# A nanobody against the molybdopterin synthase sulfur carrier subunit

The target is the molybdopterin synthase sulfur carrier subunit from Steinernema.

Target sequence: MAAERIEVTVLLFGKAKELAGSDQATVTLDSVISYSDLKKTIFESIEGLAPIKSSCMLAVEQNYLTHDDLEIHLRPTSELAVIPPLSGG

Starting nanobody (both chains are numbered sequentially): EVQLVESGGGVVQPGGSLRLSCAASGSISSFYFMAWYRQAPGKQRELVALIFSGGNPDSADSVKGRFTISRVNAKDTVYLQMNSLRPEDTALYYCYMGARSGPSAPDYWGQGTLVTVSS

Here is the predicted structure of the unmutated complex.
């Protein structure tokens, strides 16, 4: 089956929250996606986040993601989080 | 407003152990995640370990198997157990707590506790 396009909530903390101007955003994603494509899509979809993409990490349903996560299954109720490195200073 | 106070840092020989504590002035059960970061001289601050409100801990690859994050909600305290310490673990260690809050809510950072691993 082909993956559906879904809207998913992304929680934002620290520098990501500051740059985005919100503690969350809605992002349209494929319901089955790799970590690499997920990270690319999130950081391209949320204005202001591109500069910190390489220093942030992602979690889904409170599980930390890595490059080894090649097939991530998402639902519209899935909760994503951008875990920031550090607020600048 | 929550204040975080780290403790437990110090000087230790390679191969030794330390346990860091981060005491919060309010309930930690409401945070989305809690984490330890570190910053060595001349380096950028890096994530060391995190634990989600659901209790799913994880650690950075550089410390995996050696450092373990934990929490005791009844004490509003987060811990970092550091074993098999190496000179490259020398850094200022910071506690961080990520809250679900509005965009103007402040980040919750501790002041830092220094860990020195020297032969």
């Amino acid at each position: 089956m082909a993956a559906e396009r879904i809207e998913v909530t992304v929680l934002l903390f620290g520098k990501a929250k500051e740059l985005a101007g919100s503690d969350q955003a809605t992002v349209t994603l494929d319901s089955v996606i790799s970590y690499s494509d997920l990270k690319k899509t999130i950081f391209e979809s949320i204005e202001g986040l591109a500069p910190i993409k390489s220093s942030c990490m992602l979690a889904v349903e409170q599980n930390y993601l890595t490059h080894d996560d090649l097939e991530i299954h998402l639902r519209p109720t899935s909760e994503l989080a951008v875990i920031p490195p550090l607020s600048g200073g | 407003e929550v204040q975080l106070v780290e403790s437990g840092g110090g000087v230790v020989q390679p191969g030794g152990s330390l346990r860091l504590s981060c005491a919060a002035s309010g309930s930690i059960s409401s945070f989305y995640f809690m984490a330890w970061y570190r910053q060595a001289p001349g380096k950028q601050r890096e994530l060391v370990a995190l634990i989600f409100s659901g209790g799913n801990p994880d650690s950075a690859d550089s410390v995996k198997g050696r450092f373990t994050i934990s929490r005791v909600n009844a004490k509003d305290t987060v811990y970092l157990q550091m074993n098999s310490l190496r000179p490259e673990d020398t850094a200022l260690y910071y506690c961080y707590m990520g809250a679900r809050s509005g965009p103007s809510a402040p980040d919750y950072w501790g002041q830092g506790t220094l860990v020195t691993v020297s032969s």

Every structure and outcome here is a computed prediction, and none has been checked by experiment.

## CDR1 and CDR2 at the target surface

Q: In round 1, is the nanobody mutation p.Phe52Gln, together with p.Asp58Lys, harmful or helpful to the complex?

A: It is predicted to be harmful, so the starting design remains the template, the best design so far. In CDR2, Phe52 lies against target Ala59, Gln62, Asn63 and Ile83, and Asp58 against target Tyr64. The variant cannot be placed reliably. Losing the aromatic ring may matter, but so may reversing the charge.

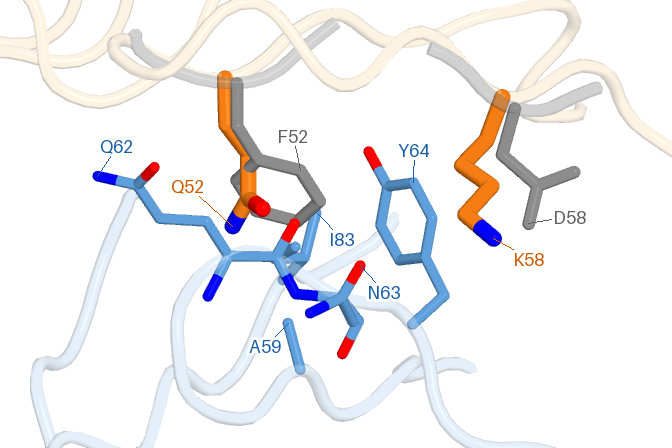
The p.Phe52Gln and p.Asp58Lys sites near target Ala59, Gln62, Tyr64 and Ile83, with old side chains in gray, new ones in orange and target residues in blue. Throughout, dashed lines are the polar contacts of just the one model drawn; the text follows the consensus of the predictions, so the two can differ.

Q: How does round 2, p.Phe33Arg with p.Gly54Ser, affect binding?

A: Very unfavourably: predicted binding suffers badly. In the template, Phe33 of CDR1 covers target Phe13 and Ile83, while the Gly54 backbone hydrogen-bonds to target Gln62. No dependable pose emerges for the variant. A charged arginine plausibly suits that greasy patch poorly, though the serine may contribute.

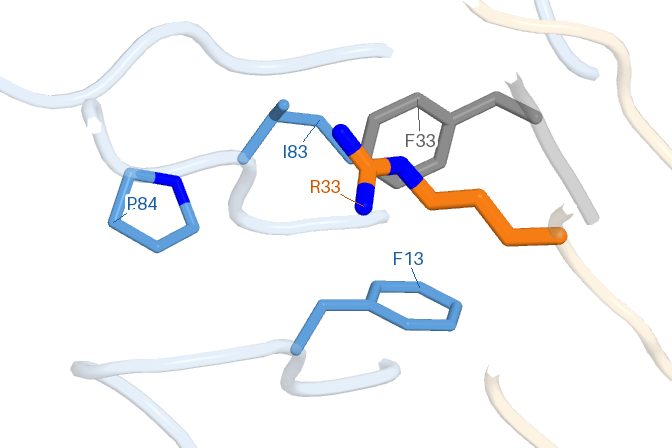
The p.Phe33Arg site with target Phe13, Ile83 and Pro84.

Q: Would the round 3 variant, p.Phe33Pro with p.Gly54Asn, outcompete the template?

A: No, it is predicted to lose. The same template contacts are at stake, and the docking is again uncertain. Proline has a short reach and constrains the backbone, which could disturb CDR1 beside target Phe13.

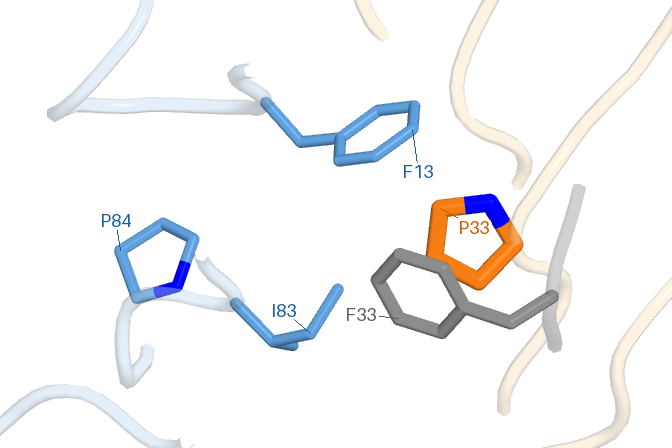
The p.Phe33Pro site with target Phe13, Ile83 and Pro84.

Q: What does round 4, combining p.Gly54Asn, p.Asp58Glu and p.Ala105Ile, do to the bound state?

A: The modelled bound state is stabilised, and this becomes the template. Asn54 keeps the backbone hydrogen bond to target Gln62 and adds further hydrogen bonding and packing there. Glu58 still rests on target Tyr64, and Ile105 in CDR3 retains the backbone bond to target Lys17. Asn54 gains the most visibly, though it cannot be credited alone. Its tolerance here points to proline as the likelier problem in round 3.

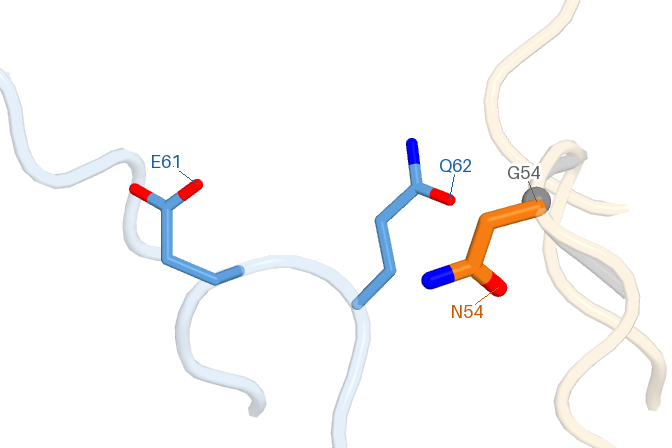
The p.Gly54Asn site with target Glu61 and Gln62.

## The CDR loops and the target's charged residues

Q: Does round 5, with p.Tyr32Ile, p.Pro103Gly, p.Ser104Arg and p.Asp107Glu, weaken or strengthen binding?

A: It strengthens predicted binding, and the whole set is carried forward. Tyr32 spreads across target Leu11, Phe13, Gln62, Glu79 and Ala81, whereas Ile32 meets only Phe13. CDR3, however, gains polar partners. Where Pro103 only grazes target Asp23, Gly103 makes a backbone hydrogen bond to target Gln24. Arg104 forms a salt bridge with target Asp23, replacing a serine with no stable contact. Glu107 keeps the salt bridge to target Lys17 and adds a bond to the target's Gly14 backbone. These gains may outweigh the lost ring.

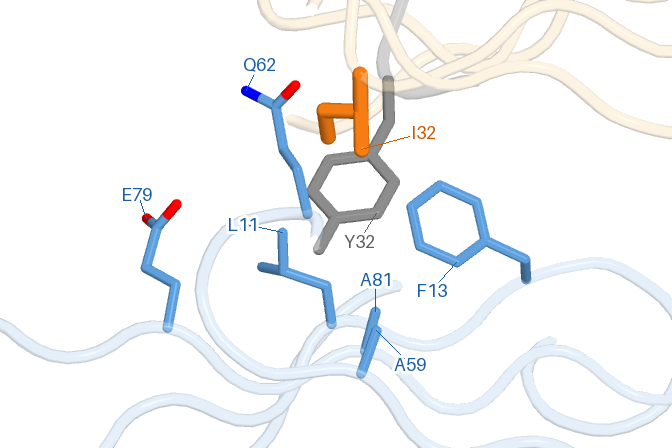
The p.Tyr32Ile site with target Leu11, Phe13, Gln62, Glu79 and Ala81.

Q: In round 6, are p.Leu50Ile and p.Arg100Lys together harmful or helpful?

A: Harmful, by prediction, and the template stands. Leu50 in CDR2 reaches target Met57, Tyr64 and Ile83, but isoleucine, which branches nearer the backbone, misses Tyr64. Lys100 preserves the CDR3 salt bridge to target Glu79, while nanobody Ser53 loses a backbone bond to target Gln62. Even conservative swaps may loosen the fit.

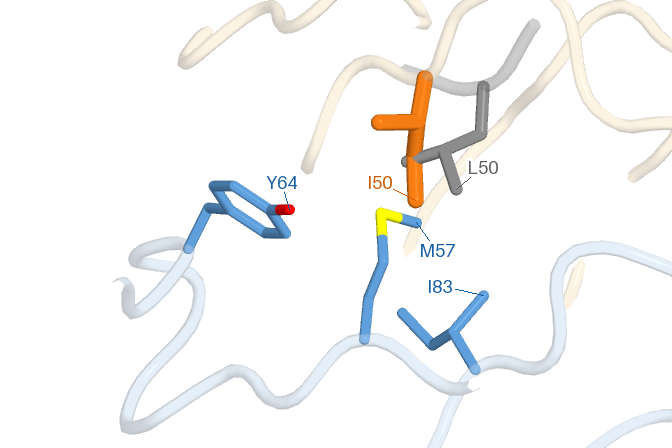
The p.Leu50Ile site with target Met57, Tyr64 and Ile83.

## Around target Phe13 and Gln62 to Tyr64

Q: How would you characterise the effect on binding of round 7, which makes p.Phe33Tyr, p.Asn56Gln and p.Pro57Asp?

A: Unfavourable: binding is expected to suffer. Tyr33 keeps the contacts with target Phe13 and Ile83. In CDR2, Asn56 hydrogen-bonds to target Gln62, Asn63 and Tyr64, but the longer Gln56 bonds only to Tyr64. Asp57 loses proline's faint touch on that tyrosine. Nanobody Ser53 and Asn54 also lose backbone bonds to target Gln62, although Asn54 picks up target Asn63. The network seems sensitive to side-chain length.

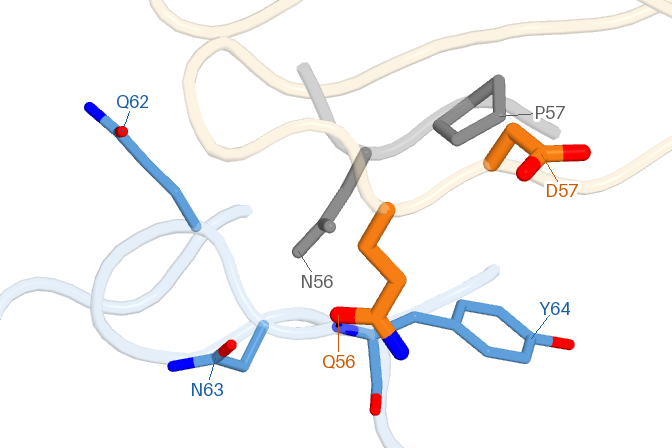
The p.Asn56Gln and p.Pro57Asp sites with target Gln62, Asn63 and Tyr64.

Q: Would the round 8 variant, p.Phe33Ile with p.Gly98Ala, outcompete the template?

A: Yes, it is predicted to, and it takes over as template. Ile33 gives up target Ile83 but stays on Phe13. In CDR3, Gly98 scarcely reaches that target ring, whereas the Ala98 methyl sits against it. Framework contacts also rearrange, with nanobody Leu47 gaining target Pro84 and Leu86. The smaller residue at 33 and the larger one at 98 may complement each other.

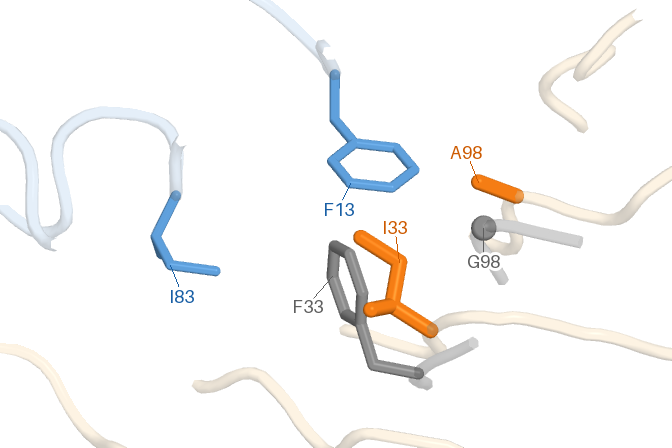
The p.Phe33Ile and p.Gly98Ala sites with target Phe13 and Ile83.

Q: What is the impact on the bound state of round 9, p.Phe52Leu with p.Arg100Trp?

A: The modelled bound state is destabilised. Phe52 spans target Ala59, Gln62, Tyr64, Ala81 and Ile83; Leu52, in a shifted pose, meets target Met57 and Tyr64. Trp100 trades the salt bridge with target Glu79 for packing against Leu11, Gln62, Glu79 and Ala81. Nanobody Ser53 and Asn54 lose bonds to target Gln62. The new contacts apparently fail to compensate.

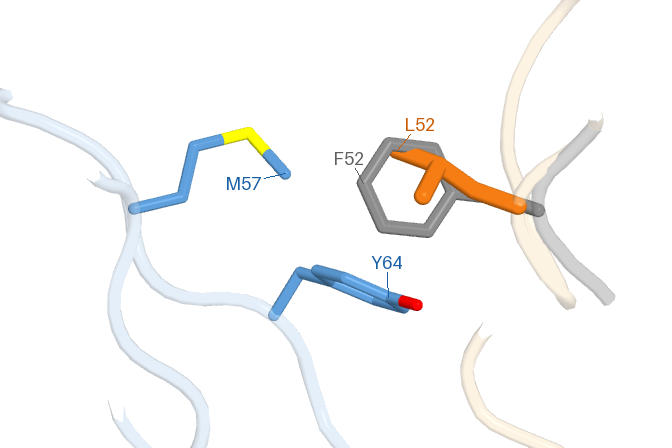
The p.Phe52Leu site with target Met57 and Tyr64, with the old binder superimposed on the new pose.

Q: Does round 10, p.Tyr96His with p.Ala98Val, weaken or strengthen binding?

A: It strengthens computed binding, giving a new template. CDR3 position 96 is marginal either way: tyrosine brushes target Phe13 and Gly14, histidine only Phe13. Val98 keeps alanine's contact with target Phe13 and offers more nonpolar surface, a plausible benefit. Nanobody Leu50 gains target Ile83 and Leu86, but Ile32 and Ile105 leave target Phe13, so the contacts only partly explain the result.

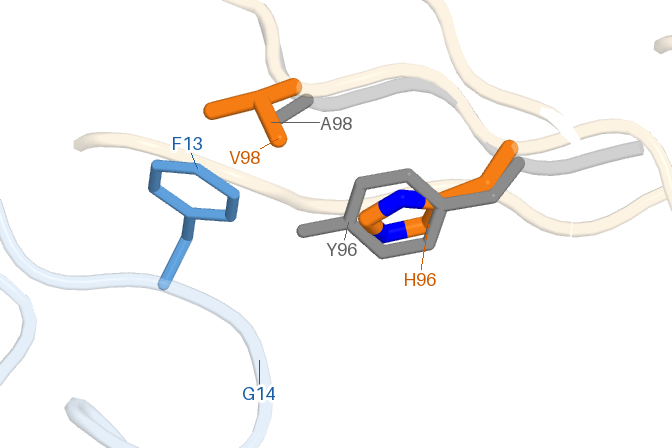
The p.Ala98Val and p.Tyr96His sites with target Phe13 and Gly14.

## CDR2 and the target's C-terminal stretch

Q: In round 11, is p.Leu50Asn with p.Ile51Leu harmful or helpful?

A: It is predicted to be harmful. Leu50 nestles against target Ile83 and Leu86, and Asn50 exchanges both for a hydrogen bond to target Tyr64. Position 51 goes from no lasting contact to a glancing one with that tyrosine. Nanobody Asn56 loses its backbone bond to target Tyr64. The new polar bond seems a poor substitute for hydrophobic contact.

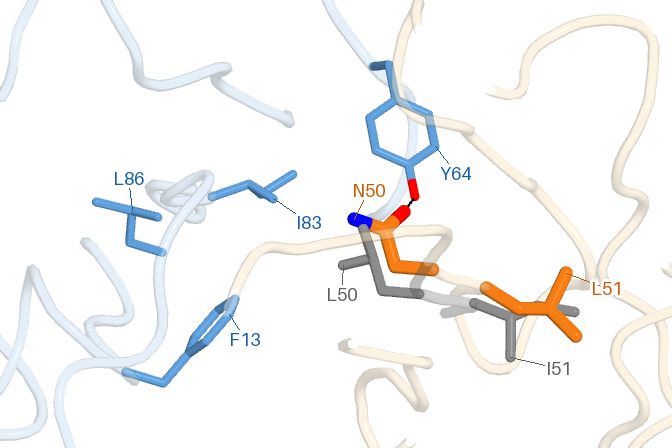
The p.Leu50Asn and p.Ile51Leu sites with target Tyr64, Ile83 and Leu86.

Q: What effect does round 12, p.Ile32Leu with p.Leu50Gln, have on binding?

A: A strongly unfavourable one: predicted binding falls sharply. Leu32 retains isoleucine's contact with target Leu11 and adds Gln62. Like asparagine, Gln50 abandons target Ile83 and Leu86 to bond with Tyr64, and nanobody Leu47 again loses target Pro84. The repetition suggests that position 50 should stay nonpolar, though the contacts do not explain the steeper drop.

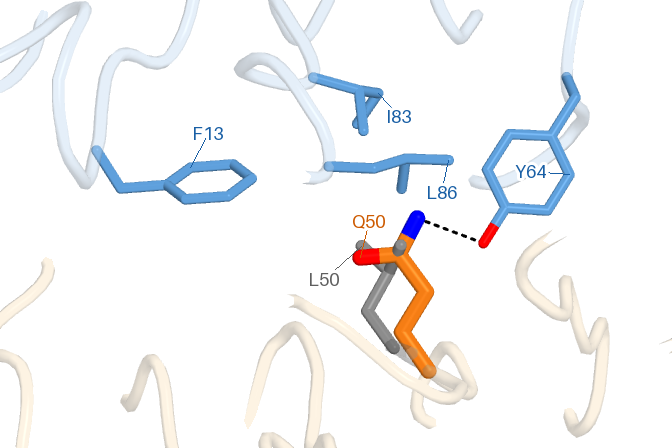
The p.Leu50Gln site with target Tyr64, Ile83 and Leu86.

Q: Would the round 13 variant, with p.Asn56Tyr, p.Glu58Leu and p.Arg104Lys, outcompete the template?

A: No, it is predicted to lose by a wide margin. Tyr56 leans on target Tyr64 but makes none of asparagine's hydrogen bonds to target Gln62, Asn63 and Tyr64. Leu58 keeps target Tyr64 and loses Met57. Lys104 hardly reaches target Asp23, so arginine's salt bridge is gone. Any of these losses could contribute.

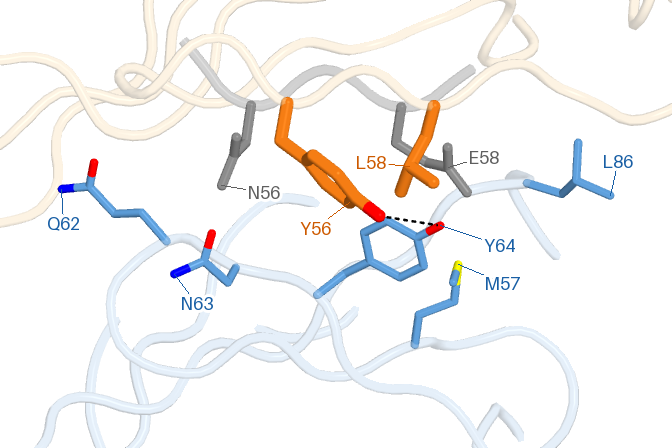
The p.Asn56Tyr and p.Glu58Leu sites with target Met57, Gln62, Asn63 and Tyr64.

Q: How does the bound state respond in round 14 to p.Ile33Val, p.Leu50Glu, p.Phe52Leu and p.Asn54His?

A: It is heavily destabilised in the model, with no trustworthy pose. The template uses Ile33 against target Phe13, Leu50 against target Ile83 and Leu86, Phe52 across the target's Ala59 patch, and Asn54 to bond with target Gln62. A charge beside hydrophobic residues is one suspect among several.

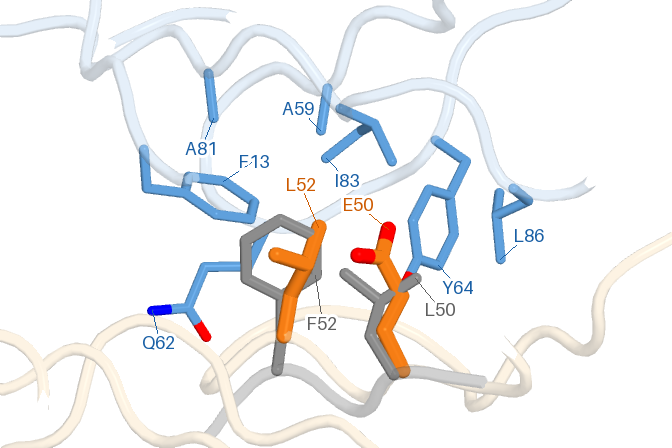
The p.Phe52Leu and p.Leu50Glu sites near target Ala59, Tyr64, Ile83 and Leu86, with the variant superimposed on the earlier design's pose.

Q: Does round 15, p.Phe52Ala with p.Ser59Gly, weaken or strengthen binding?

A: It greatly weakens predicted binding, and the docking is unresolved. A methyl group could hardly replace the Phe52 ring across target Ala59, Gln62, Tyr64 and Ile83. Nanobody Ser59 only skims target Leu86, so the missing ring is the likelier cause, although glycine could also loosen the backbone.

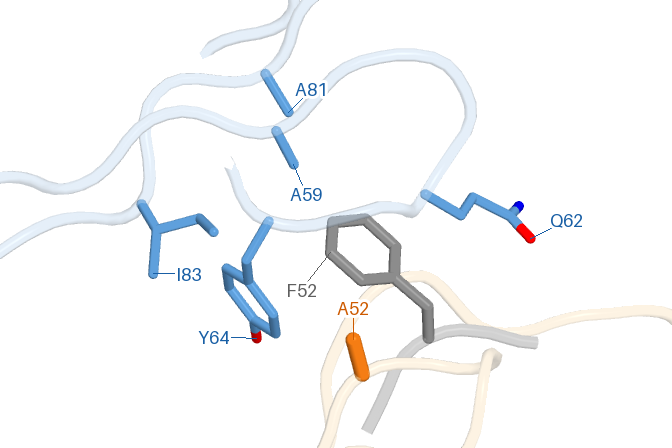
The p.Phe52Ala site with target Ala59, Gln62, Tyr64, Ala81 and Ile83.

Q: In round 16, is p.Leu50Phe with p.Phe52Leu harmful or helpful?

A: Very harmful, according to the prediction. Phe50 keeps target Ile83 and Leu86 and adds Tyr64. Leu52, however, loses target Ala59 and Ile83, lying against Gln62, Asn63 and Tyr64. Nanobody Asn54 swaps its bonds with target Gln62 for one to the target's Glu61 backbone. The ring's location seems to matter more than its mere presence.

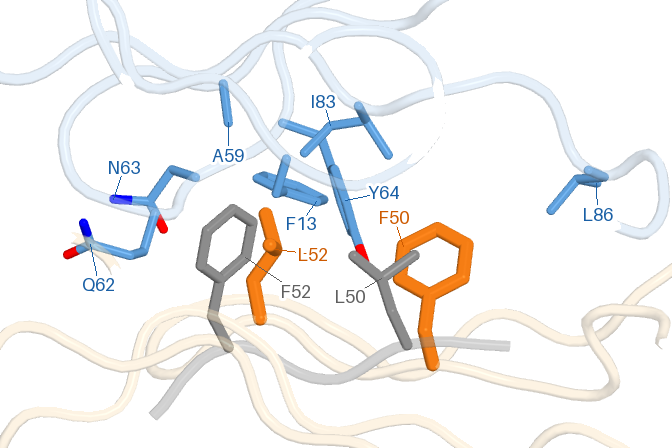
The p.Leu50Phe and p.Phe52Leu sites with target Ala59, Gln62, Tyr64, Ile83 and Leu86.

## The whole interface

The best design is the round 10 template, which carries the mutations of rounds 4, 5, 8 and 10. It is predicted to bind far better than the starting nanobody, with a confidently modelled interface.

Final sequence: EVQLVESGGGVVQPGGSLRLSCAASGSISSFIIMAWYRQAPGKQRELVALIFSNGNPESADSVKGRFTISRVNAKDTVYLQMNSLRPEDTALYYCHMVARSGGRIPEYWGQGTLVTVSS

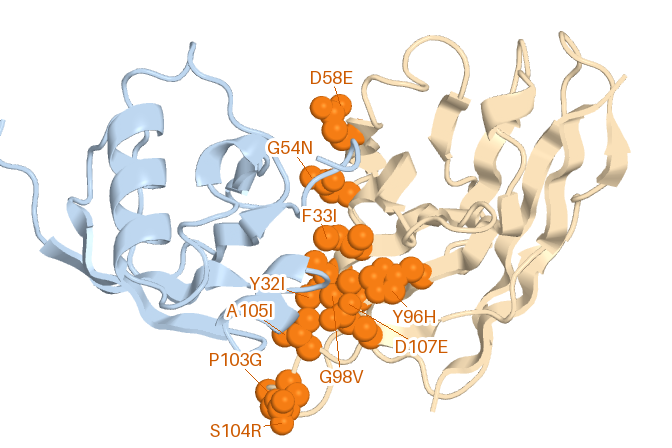
The whole final complex, with the target in pale blue, the nanobody in pale orange and side chains that differ from the start as orange spheres.

Because mutations always come in groups, each positional preference is an inference. The predictions favour a hydrophobic centre, with nanobody Phe52 over target Ala59 and Ile83, Leu50 against target Ile83 and Leu86, and framework Leu47 against target Pro84 and Leu86. Aliphatic Ile33 and Val98 suit target Phe13, while Ile32 and Ile105 cover target Leu11.

Around that centre, they favour polar side chains of the right length. Nanobody Ser53, Asn54 and Asn56 hydrogen-bond along target Gln62 to Tyr64, with Glu58 resting on target Met57 and Tyr64. In CDR3, Arg100, Arg104 and Glu107 pair with target Glu79, Asp23 and Lys17 respectively.

They disfavour replacing Phe52, putting polar or charged residues at 50, placing arginine or proline at 33, enlarging Asn56, and giving up the CDR3 arginines.